# Mutational analysis of a nanobody designed against a Weissella reductase

The target was a reductase from Weissella.

Target sequence: MLIIVRKDQSKIVMGLLSYSPNLPDILAVQREYDWYQSDDNRDILLWRDENTHHFTVLLGVARVYNSLVIRRIVFSPEVQPKQKLKLGRKIYQALQSQYPDQVIMGSIATQKFVTKWRDMQ

Starting nanobody, numbered sequentially along the chain: QLQLVETGGGLVKPGGSLRLSCVVSGFEYIFFHMAWVRQAPGKELEWVSSILEFFDLRYYEDSVKGRFTISTDNAKNTLYLQMSSLKPEDTAVYYCARSVFGGYKFDYWGQGTQVTVSS

In silico complex, binder last:
């Protein structure tokens, strides 16, 4: 289930962001968090596992024209590598339902994952 | 000098409990992903639990959820793994490790402590 981040969830969000390969320290994590909070066209989304109720995936997204750009994808260590593709496809379907008027796409860094998630075969 | 030193391993009967300790020196562990990783005889390394104290985050491998608890004592620079309801399958050498920020690669390891669960 995709959830838009509330103000009282900043610790879980920044904690998940810290698993990002290109955020080298806590100041970088704080700056990334603030960047999403500074514009209404940017959101941080959390995936809550329906069985455990743990937040297992973070998405950083930005609305640009008619597109929802997935700029960041972070999995918690509780997600097994072999489960990531199936989970990504569920997330993609939830994004389509939540943003029906938007074309879902990746950035240069995320496009290969977004393509795999879109592949229904 | 960066060091991680595990203690608290031993022989325990099934259903028993054990607390592992990892004393950290040479860095501020609260700003790093810290983990417990184990290796059973003849098996590959298996991630058990992680903590990022600064953000109050704790994660567990599926087979240990509800049985193991990762915690810290910041005054002693010590990381703990409280293990309960132990099973023979938990028999392994348990390592404390530091993960590099933003990845799952571990750059510093302790020497390990043996946990043996048997009748």
């Amino acid at each position: 289930m995709l959830i838009i981040v509330r103000k009282d969830q900043s610790k879980i969000v920044m904690g998940l962001l810290s698993y990002s390969p290109n955020l080298p320290d806590i100041l970088a994590v704080q700056r990334e968090y603030d960047w999403y909070q500074s514009d209404d066209n940017r959101d941080i989304l959390l995936w809550r596992d329906e069985n455990t109720h743990h937040f297992t995936v973070l998405l950083g997204v930005a609305r640009v024209y008619n597109s929802l750009v997935i700029r960041r994808i972070v999995f918690s260590p509780e997600v097994q590598p072999k489960q990531k593709l199936k989970l990504g496809r569920k997330i993609y379907q939830a994004l389509q339902s939540q943003y029906p008027d938007q074309v879902i796409m990746g950035s240069i860094a995320t496009q290969k994952f977004v393509t795999k998630w879109r592949d229904m075969q | 000098q960066l060091q991680l030193v595990e203690t608290g391993g031993g022989l325990v009967k099934p259903g028993g409990s054990l607390r592992l300790s990892c004393v950290v020196s040479g860095f501020e562990y609260i700003f790093f992903h810290m983990a417990w990783v184990r290796q059973a005889p003849g098996k590959e390394l298996e991630w058990v639990s992680s903590i990022l104290e600064f953000f109050d985050l704790r994660y567990y491998e599926d087979s240990v959820k509800g049985r193991f608890t990762i915690s810290t004592d910041n005054a002693k620079n010590t990381l703990y793994l409280q293990m309960s309801s132990l099973k023979p399958e938990d028999t392994a050498v348990y390592y404390c490790a530091r993960s590099v920020f933003g990845g799952y690669k571990f750059d510093y390891w302790g020497q390990g402590t043996q946990v043996t669960v048997s009748s």

All structures and binding outcomes described here were computed, not measured in experiments.

## 1. Gly102Tyr/Tyr104Phe

In the binder's CDR3, Gly102 lightly touched target residues Ser18 to Pro21, while Tyr104 lay against target Tyr19 and Pro77 and hydrogen-bonded to the Phe75 backbone. Predicted affinity was lower for the mutant, and the starting design remained the parent. No reliable pose emerged, so either crowding at 102 or loss of the hydroxyl at 104 could have been responsible.

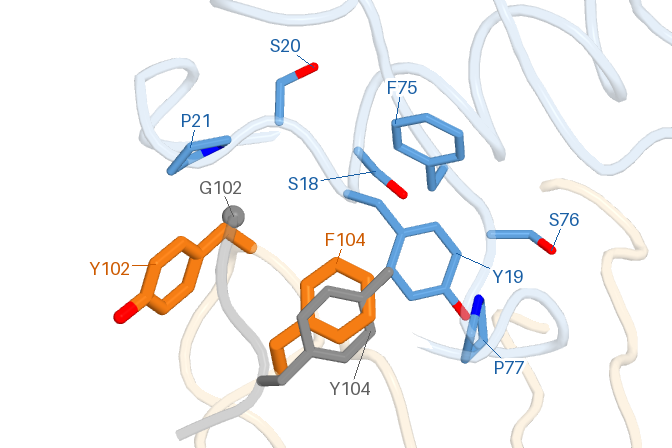
Gly102Tyr/Tyr104Phe near target Ser18, Tyr19, Phe75 and Pro77, with old side chains gray, new ones orange and target residues blue. Each close-up shows one of several predicted models, with close polar atoms joined by dashes; the text counts only contacts that most of the models share.

## 2. Val100Asn/Phe101Pro

Val100 in CDR3 had no consistent target contact, whereas Phe101 rested on target Leu23 and Pro24. The calculation disfavored this pair and could not place the mutant reliably. Proline may have removed useful aromatic surface or distorted the loop, but its effect was not separated from that of Asn100.

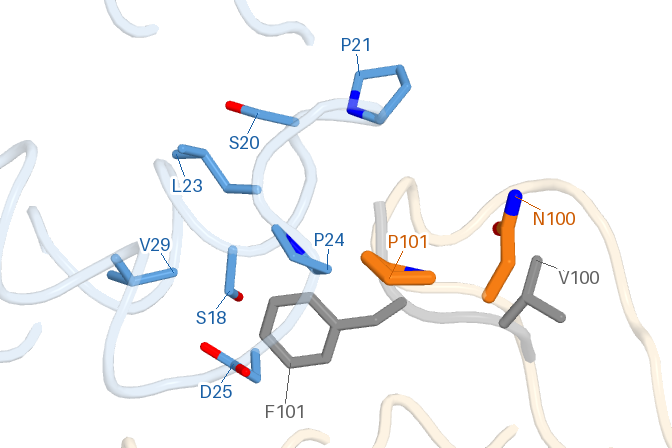
Val100Asn/Phe101Pro near target Pro21, Leu23 and Pro24.

## 3. Leu52Val/Phe54Tyr

In CDR2, Leu52 grazed target Gly15 and Ser18, and Phe54 contacted target Ile26. The modelled interaction became stronger, and this mutant became the parent.

Val52 lightly touched target Ser18 and Tyr19. Tyr54 kept the Ile26 contact and formed a hydrogen bond through its own backbone to target Lys11, although binder His33 lost its bonds to target Tyr19 and the Ser18 backbone. The loop may have settled more favorably against the target helix, but neither mutation could be credited alone.

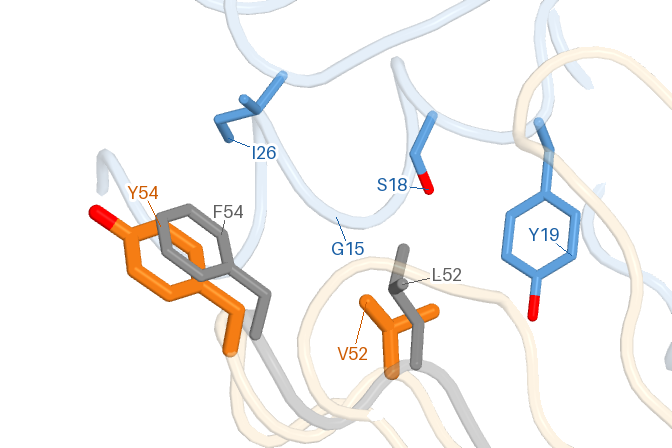
Leu52Val/Phe54Tyr with target Gly15, Ser18, Tyr19 and Ile26.

## 4. His33Thr/Arg58Asn

His33 in CDR1 hydrogen-bonded to target Ser18 and leaned on Tyr19, while Arg58 in CDR2 only brushed target Glu78. Predicted affinity was much lower than the parent's, and the pair was discarded. No dependable pose was obtained. The histidine's closer involvement made its loss the likelier cause.

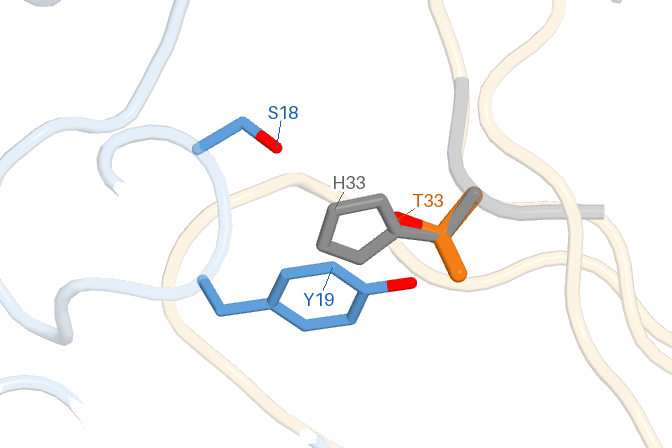
His33Thr beside target Ser18 and Tyr19.

## 5. His33Asn/Ser99Arg

This mutant again replaced the histidine facing target Ser18 and Tyr19, together with CDR3 Ser99, which had no stable target contact. It was strongly disfavored by the calculation, and its binding mode was unresolved. Loss of the ring, the bulk and charge of arginine, or both could have contributed.

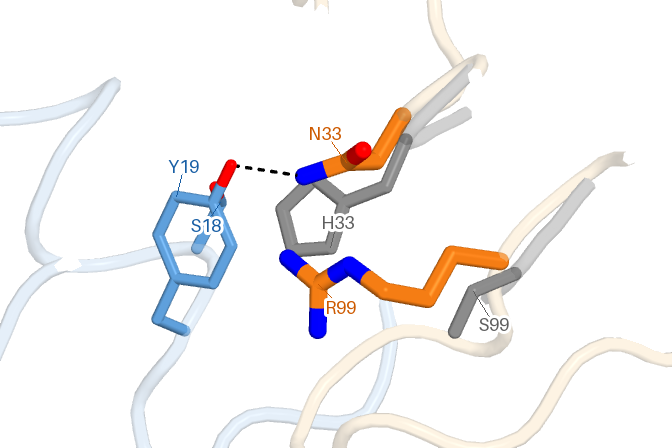
His33Asn/Ser99Arg with target Ser18 and Tyr19.

## 6. His33Asn

Here only His33, the partner of target Ser18 and Tyr19, was changed. The modelled interaction became far weaker, again without a reliable pose, so the damage did not require Ser99Arg. Asparagine, like threonine, can form hydrogen bonds, but probably lacked the reach and flat ring needed to engage both target residues.

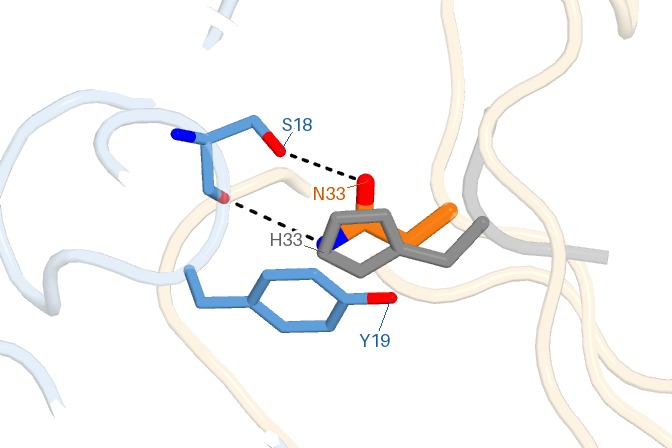
His33Asn next to target Ser18 and Tyr19.

## 7. Gly102Leu

In the parent, Gly102 shared a backbone-to-backbone hydrogen bond with target Ser18. Leucine gave a much lower predicted affinity and was not retained. No trustworthy pose was available to inspect, but a branched side chain plausibly hindered the close approach of the two backbones.

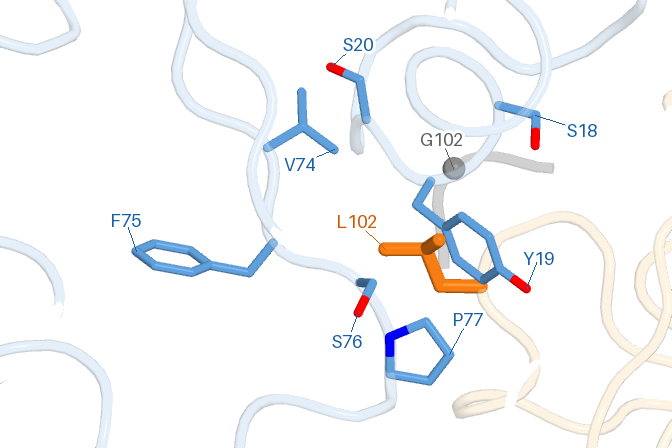
Gly102Leu overlaid on the parent's pose, near target Ser18, Tyr19 and Phe75.

## 8. Leu57Met

Leu57 in CDR2 sat against Gly15 in a target helix. With methionine, predicted affinity was much higher, and the mutation was carried forward.

Met57 contacted target Lys11 and Ile12. Binder His33 regained its bond to the target Ser18 backbone, and binder Val52 and Phe55 gained packing against target Tyr19 and Val29, respectively. Binder Tyr59 lost its contact with target Ser76 and an internal bond to the Phe55 backbone. The longer, unbranched side chain probably followed the helix surface better and let neighboring residues settle.

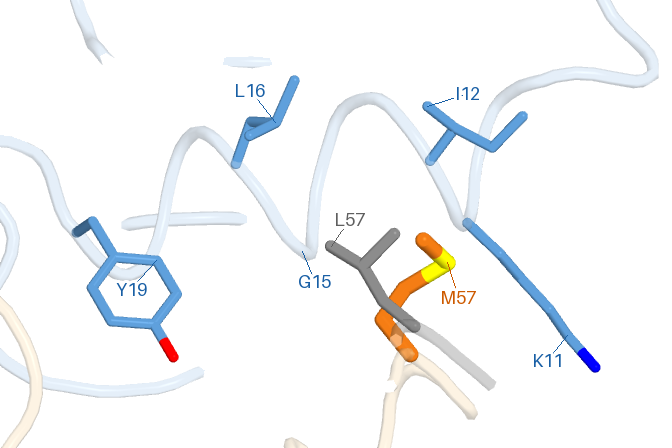
Leu57Met alongside target Lys11, Ile12 and Gly15.

## 9. His33Lys/Tyr59Lys

His33 now bonded to both the side chain and backbone of target Ser18 and touched Tyr19, while Tyr59 in CDR2 covered target Tyr19, Pro77 and Glu78. The calculation heavily disfavored the two lysines and yielded no credible pose. Flexible, charged chains were probably poor substitutes for the rings around target Tyr19, though their separate effects were unknown.

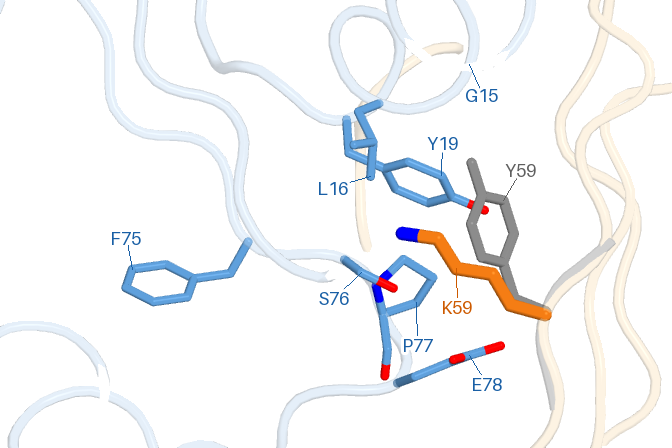
Tyr59Lys superimposed on the parent's pose, near target Tyr19, Pro77 and Glu78.

## 10. Asp56Glu/Arg58Thr

Both CDR2 residues made only marginal contacts, Asp56 with target Lys11 and Arg58 with target Glu78. The mutant was favored by the calculation and became the parent.

Glu56 lay along target Lys11 and formed a salt bridge with it, while Thr58 remained peripheral. Glutamate's extra methylene may have improved the fit against the lysine, but a contribution from Thr58 could not be excluded.

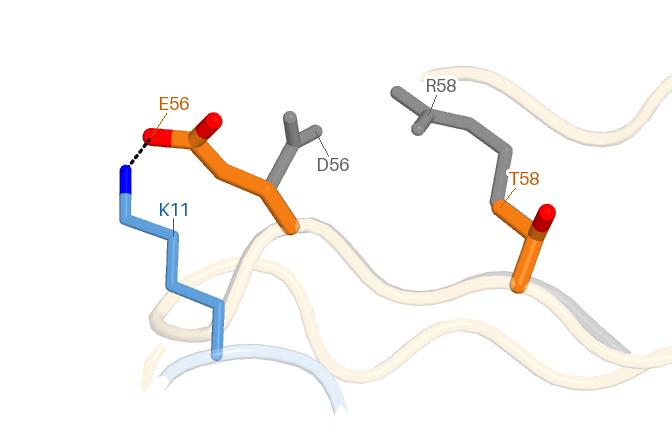
Asp56Glu/Arg58Thr with target Lys11.

## 11. Glu53Val

Glu53 in CDR2 made no persistent contact with the target. Predicted affinity was higher with valine, which was kept in the parent. Val53 made no lasting contact either, and packing was lost between binder Phe55 and target Ile26 and between binder Glu56 and target Lys11. The contacts did not explain the gain.

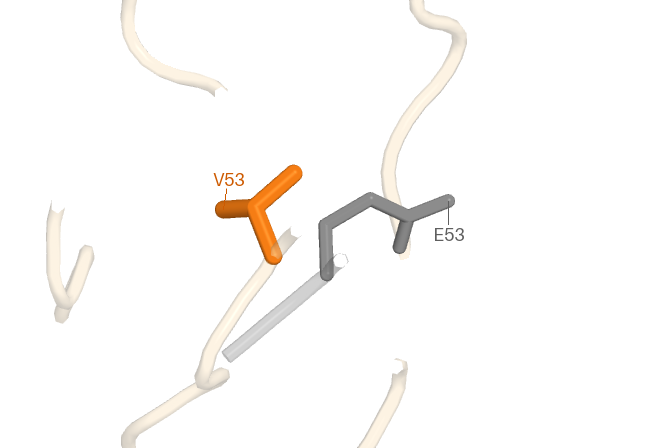
Glu53Val, with no target residue close enough to be drawn.

## 12. Gly102Arg

Gly102 still formed its main-chain hydrogen bond with target Ser18. Arginine weakened the modelled interaction and was not adopted.

Arg102 preserved that bond and added contacts with target Pro21 and Pro24. However, binder His33 lost its bond to the target Ser18 backbone, and binder Lys65 lost one to target His54. Accommodating a large side chain here may have shifted the binder at the expense of other sites.

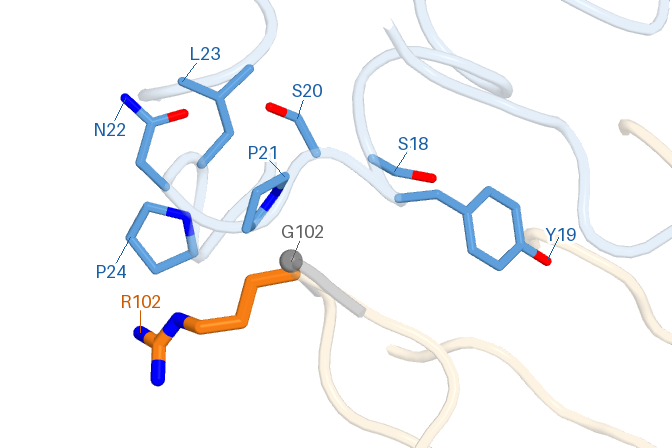
Gly102Arg near target Ser18, Pro21 and Pro24.

## 13. Glu56Asp/Phe101Asn

Glu56 formed the salt bridge to target Lys11, and Phe101 by now spanned target Ser18, Pro24, Asp25, Ile26 and Val29. Predicted affinity was far lower for this mutant, leaving the parent unchanged.

Asp56 kept the salt bridge, but Asn101 merely grazed target Pro21, and binder Gly102 lost its bond to target Ser18. This pointed to loss of the aromatic ring as the main cause, without isolating it.

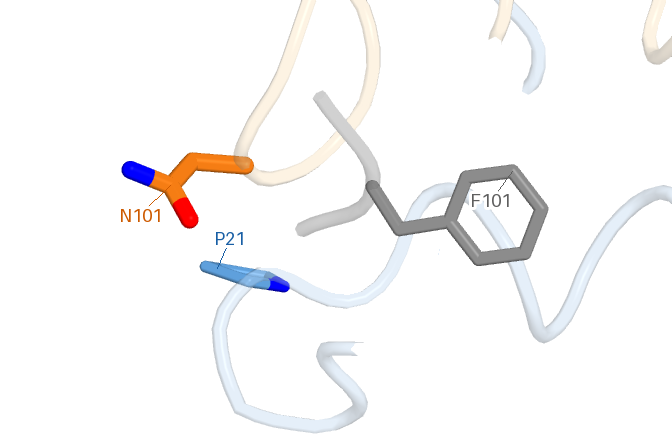
Phe101Asn near target Pro21, with the parent overlaid on the mutant's pose.

## 14. Thr58Lys/Phe101Pro

Thr58 lay at the fringe of the interface by target Glu78, whereas Phe101 covered the target patch around Pro24, Ile26 and Val29. The modelled interaction became much weaker, and neither mutation was kept.

Lys58 stayed peripheral, and Pro101 reached only target Pro24. Binder Lys65 and Gly102 lost their bonds to target His54 and Ser18, respectively, and binder Tyr104 no longer lay against target Tyr19. The small, rigid proline was the more probable source of the disruption.

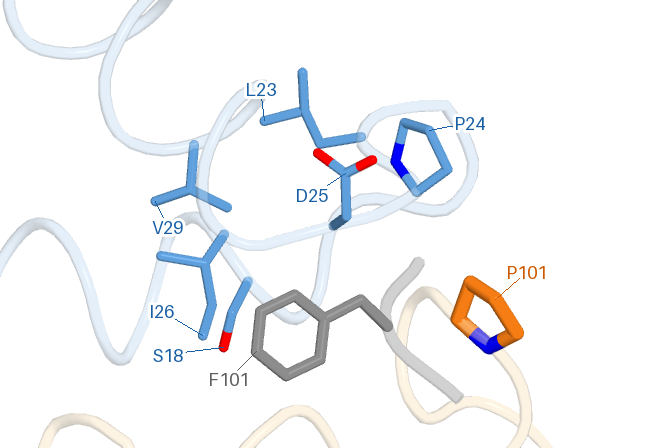
Phe101Pro with target Ser18, Pro24, Ile26 and Val29.

## 15. Ser50Phe

Ser50 in CDR2 made only a glancing contact with target Tyr19. Phenylalanine was strongly disfavored by the calculation and was dropped. Its ring reached target Pro77, but binder Lys65 lost its bond to target His54. The added bulk may have wedged this side of the interface apart.

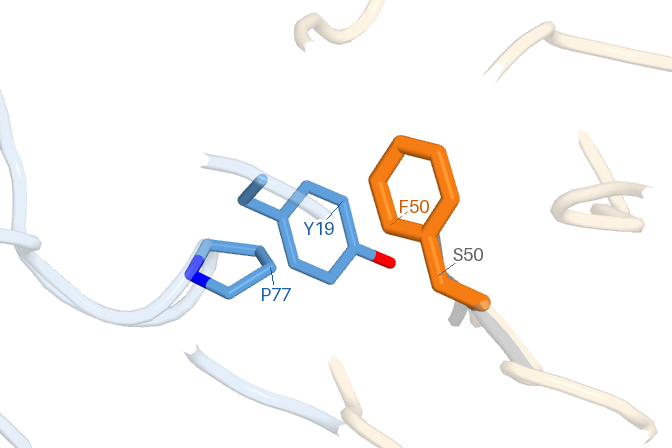
Ser50Phe beside target Tyr19 and Pro77.

## 16. Phe101Gly

This single mutation removed the ring that contacted target Ser18, Pro24, Asp25, Ile26 and Val29. Predicted affinity was much lower, and the parent was retained.

Gly101 only skimmed target Ser18 and Leu23, and binder Gly102 again lost its backbone bond. Together with the asparagine and proline mutants, this suggested that Phe101 both covered nonpolar surface and positioned the adjacent backbone.

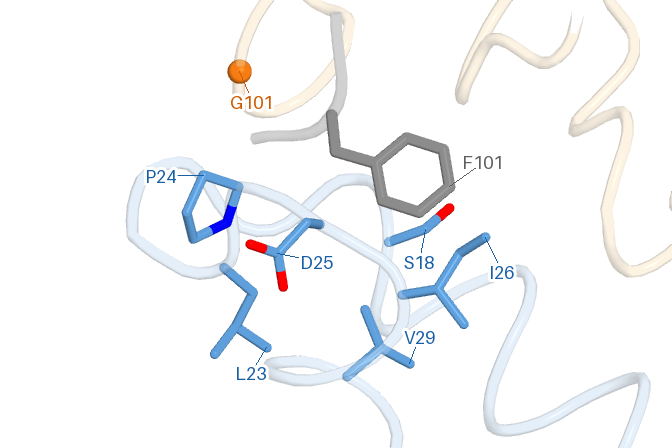
Phe101Gly with target Ser18, Leu23, Pro24 and Val29.

## Final design and interface requirements

The best design was mutant 11, which carried Leu52Val/Glu53Val/Phe54Tyr/Asp56Glu/Leu57Met/Arg58Thr, all in CDR2. Its interface was modelled with confidence, and its predicted affinity was much higher than that of the starting nanobody.

Final sequence: QLQLVETGGGLVKPGGSLRLSCVVSGFEYIFFHMAWVRQAPGKELEWVSSIVVYFEMTYYEDSVKGRFTISTDNAKNTLYLQMSSLKPEDTAVYYCARSVFGGYKFDYWGQGTQVTVSS

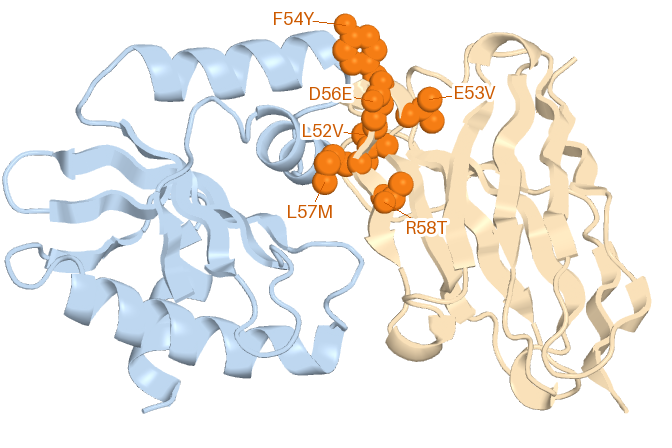
The final complex, with the target pale blue, the binder pale orange and side chains that differ from the start as orange spheres.

The predictions favored a ring-rich binder surface centered on target Ser18 and Tyr19. Binder His33 combined hydrogen bonding with packing there, Phe101 covered the adjoining Pro24 to Val29 patch, and Gly102 allowed close backbone pairing. Binder Tyr59 and Tyr104 bridged target Tyr19 and Pro77, supported by framework Trp47, Tyr60 and Lys65 around target Glu78.

Along the target helices, the favored design placed flexible, nonpolar Met57 against target Lys11, Ile12 and Gly15, and acidic Glu56 opposite Lys11. Binder Phe31 and Tyr54 covered target Ile26, Phe55 met target Met14, Gly15 and Val29, and compact Val52 sat against target Tyr19.

The predictions argued against replacing binder His33 or Phe101 and against adding bulk at binder positions 50 or 102, even when the larger side chain made new contacts.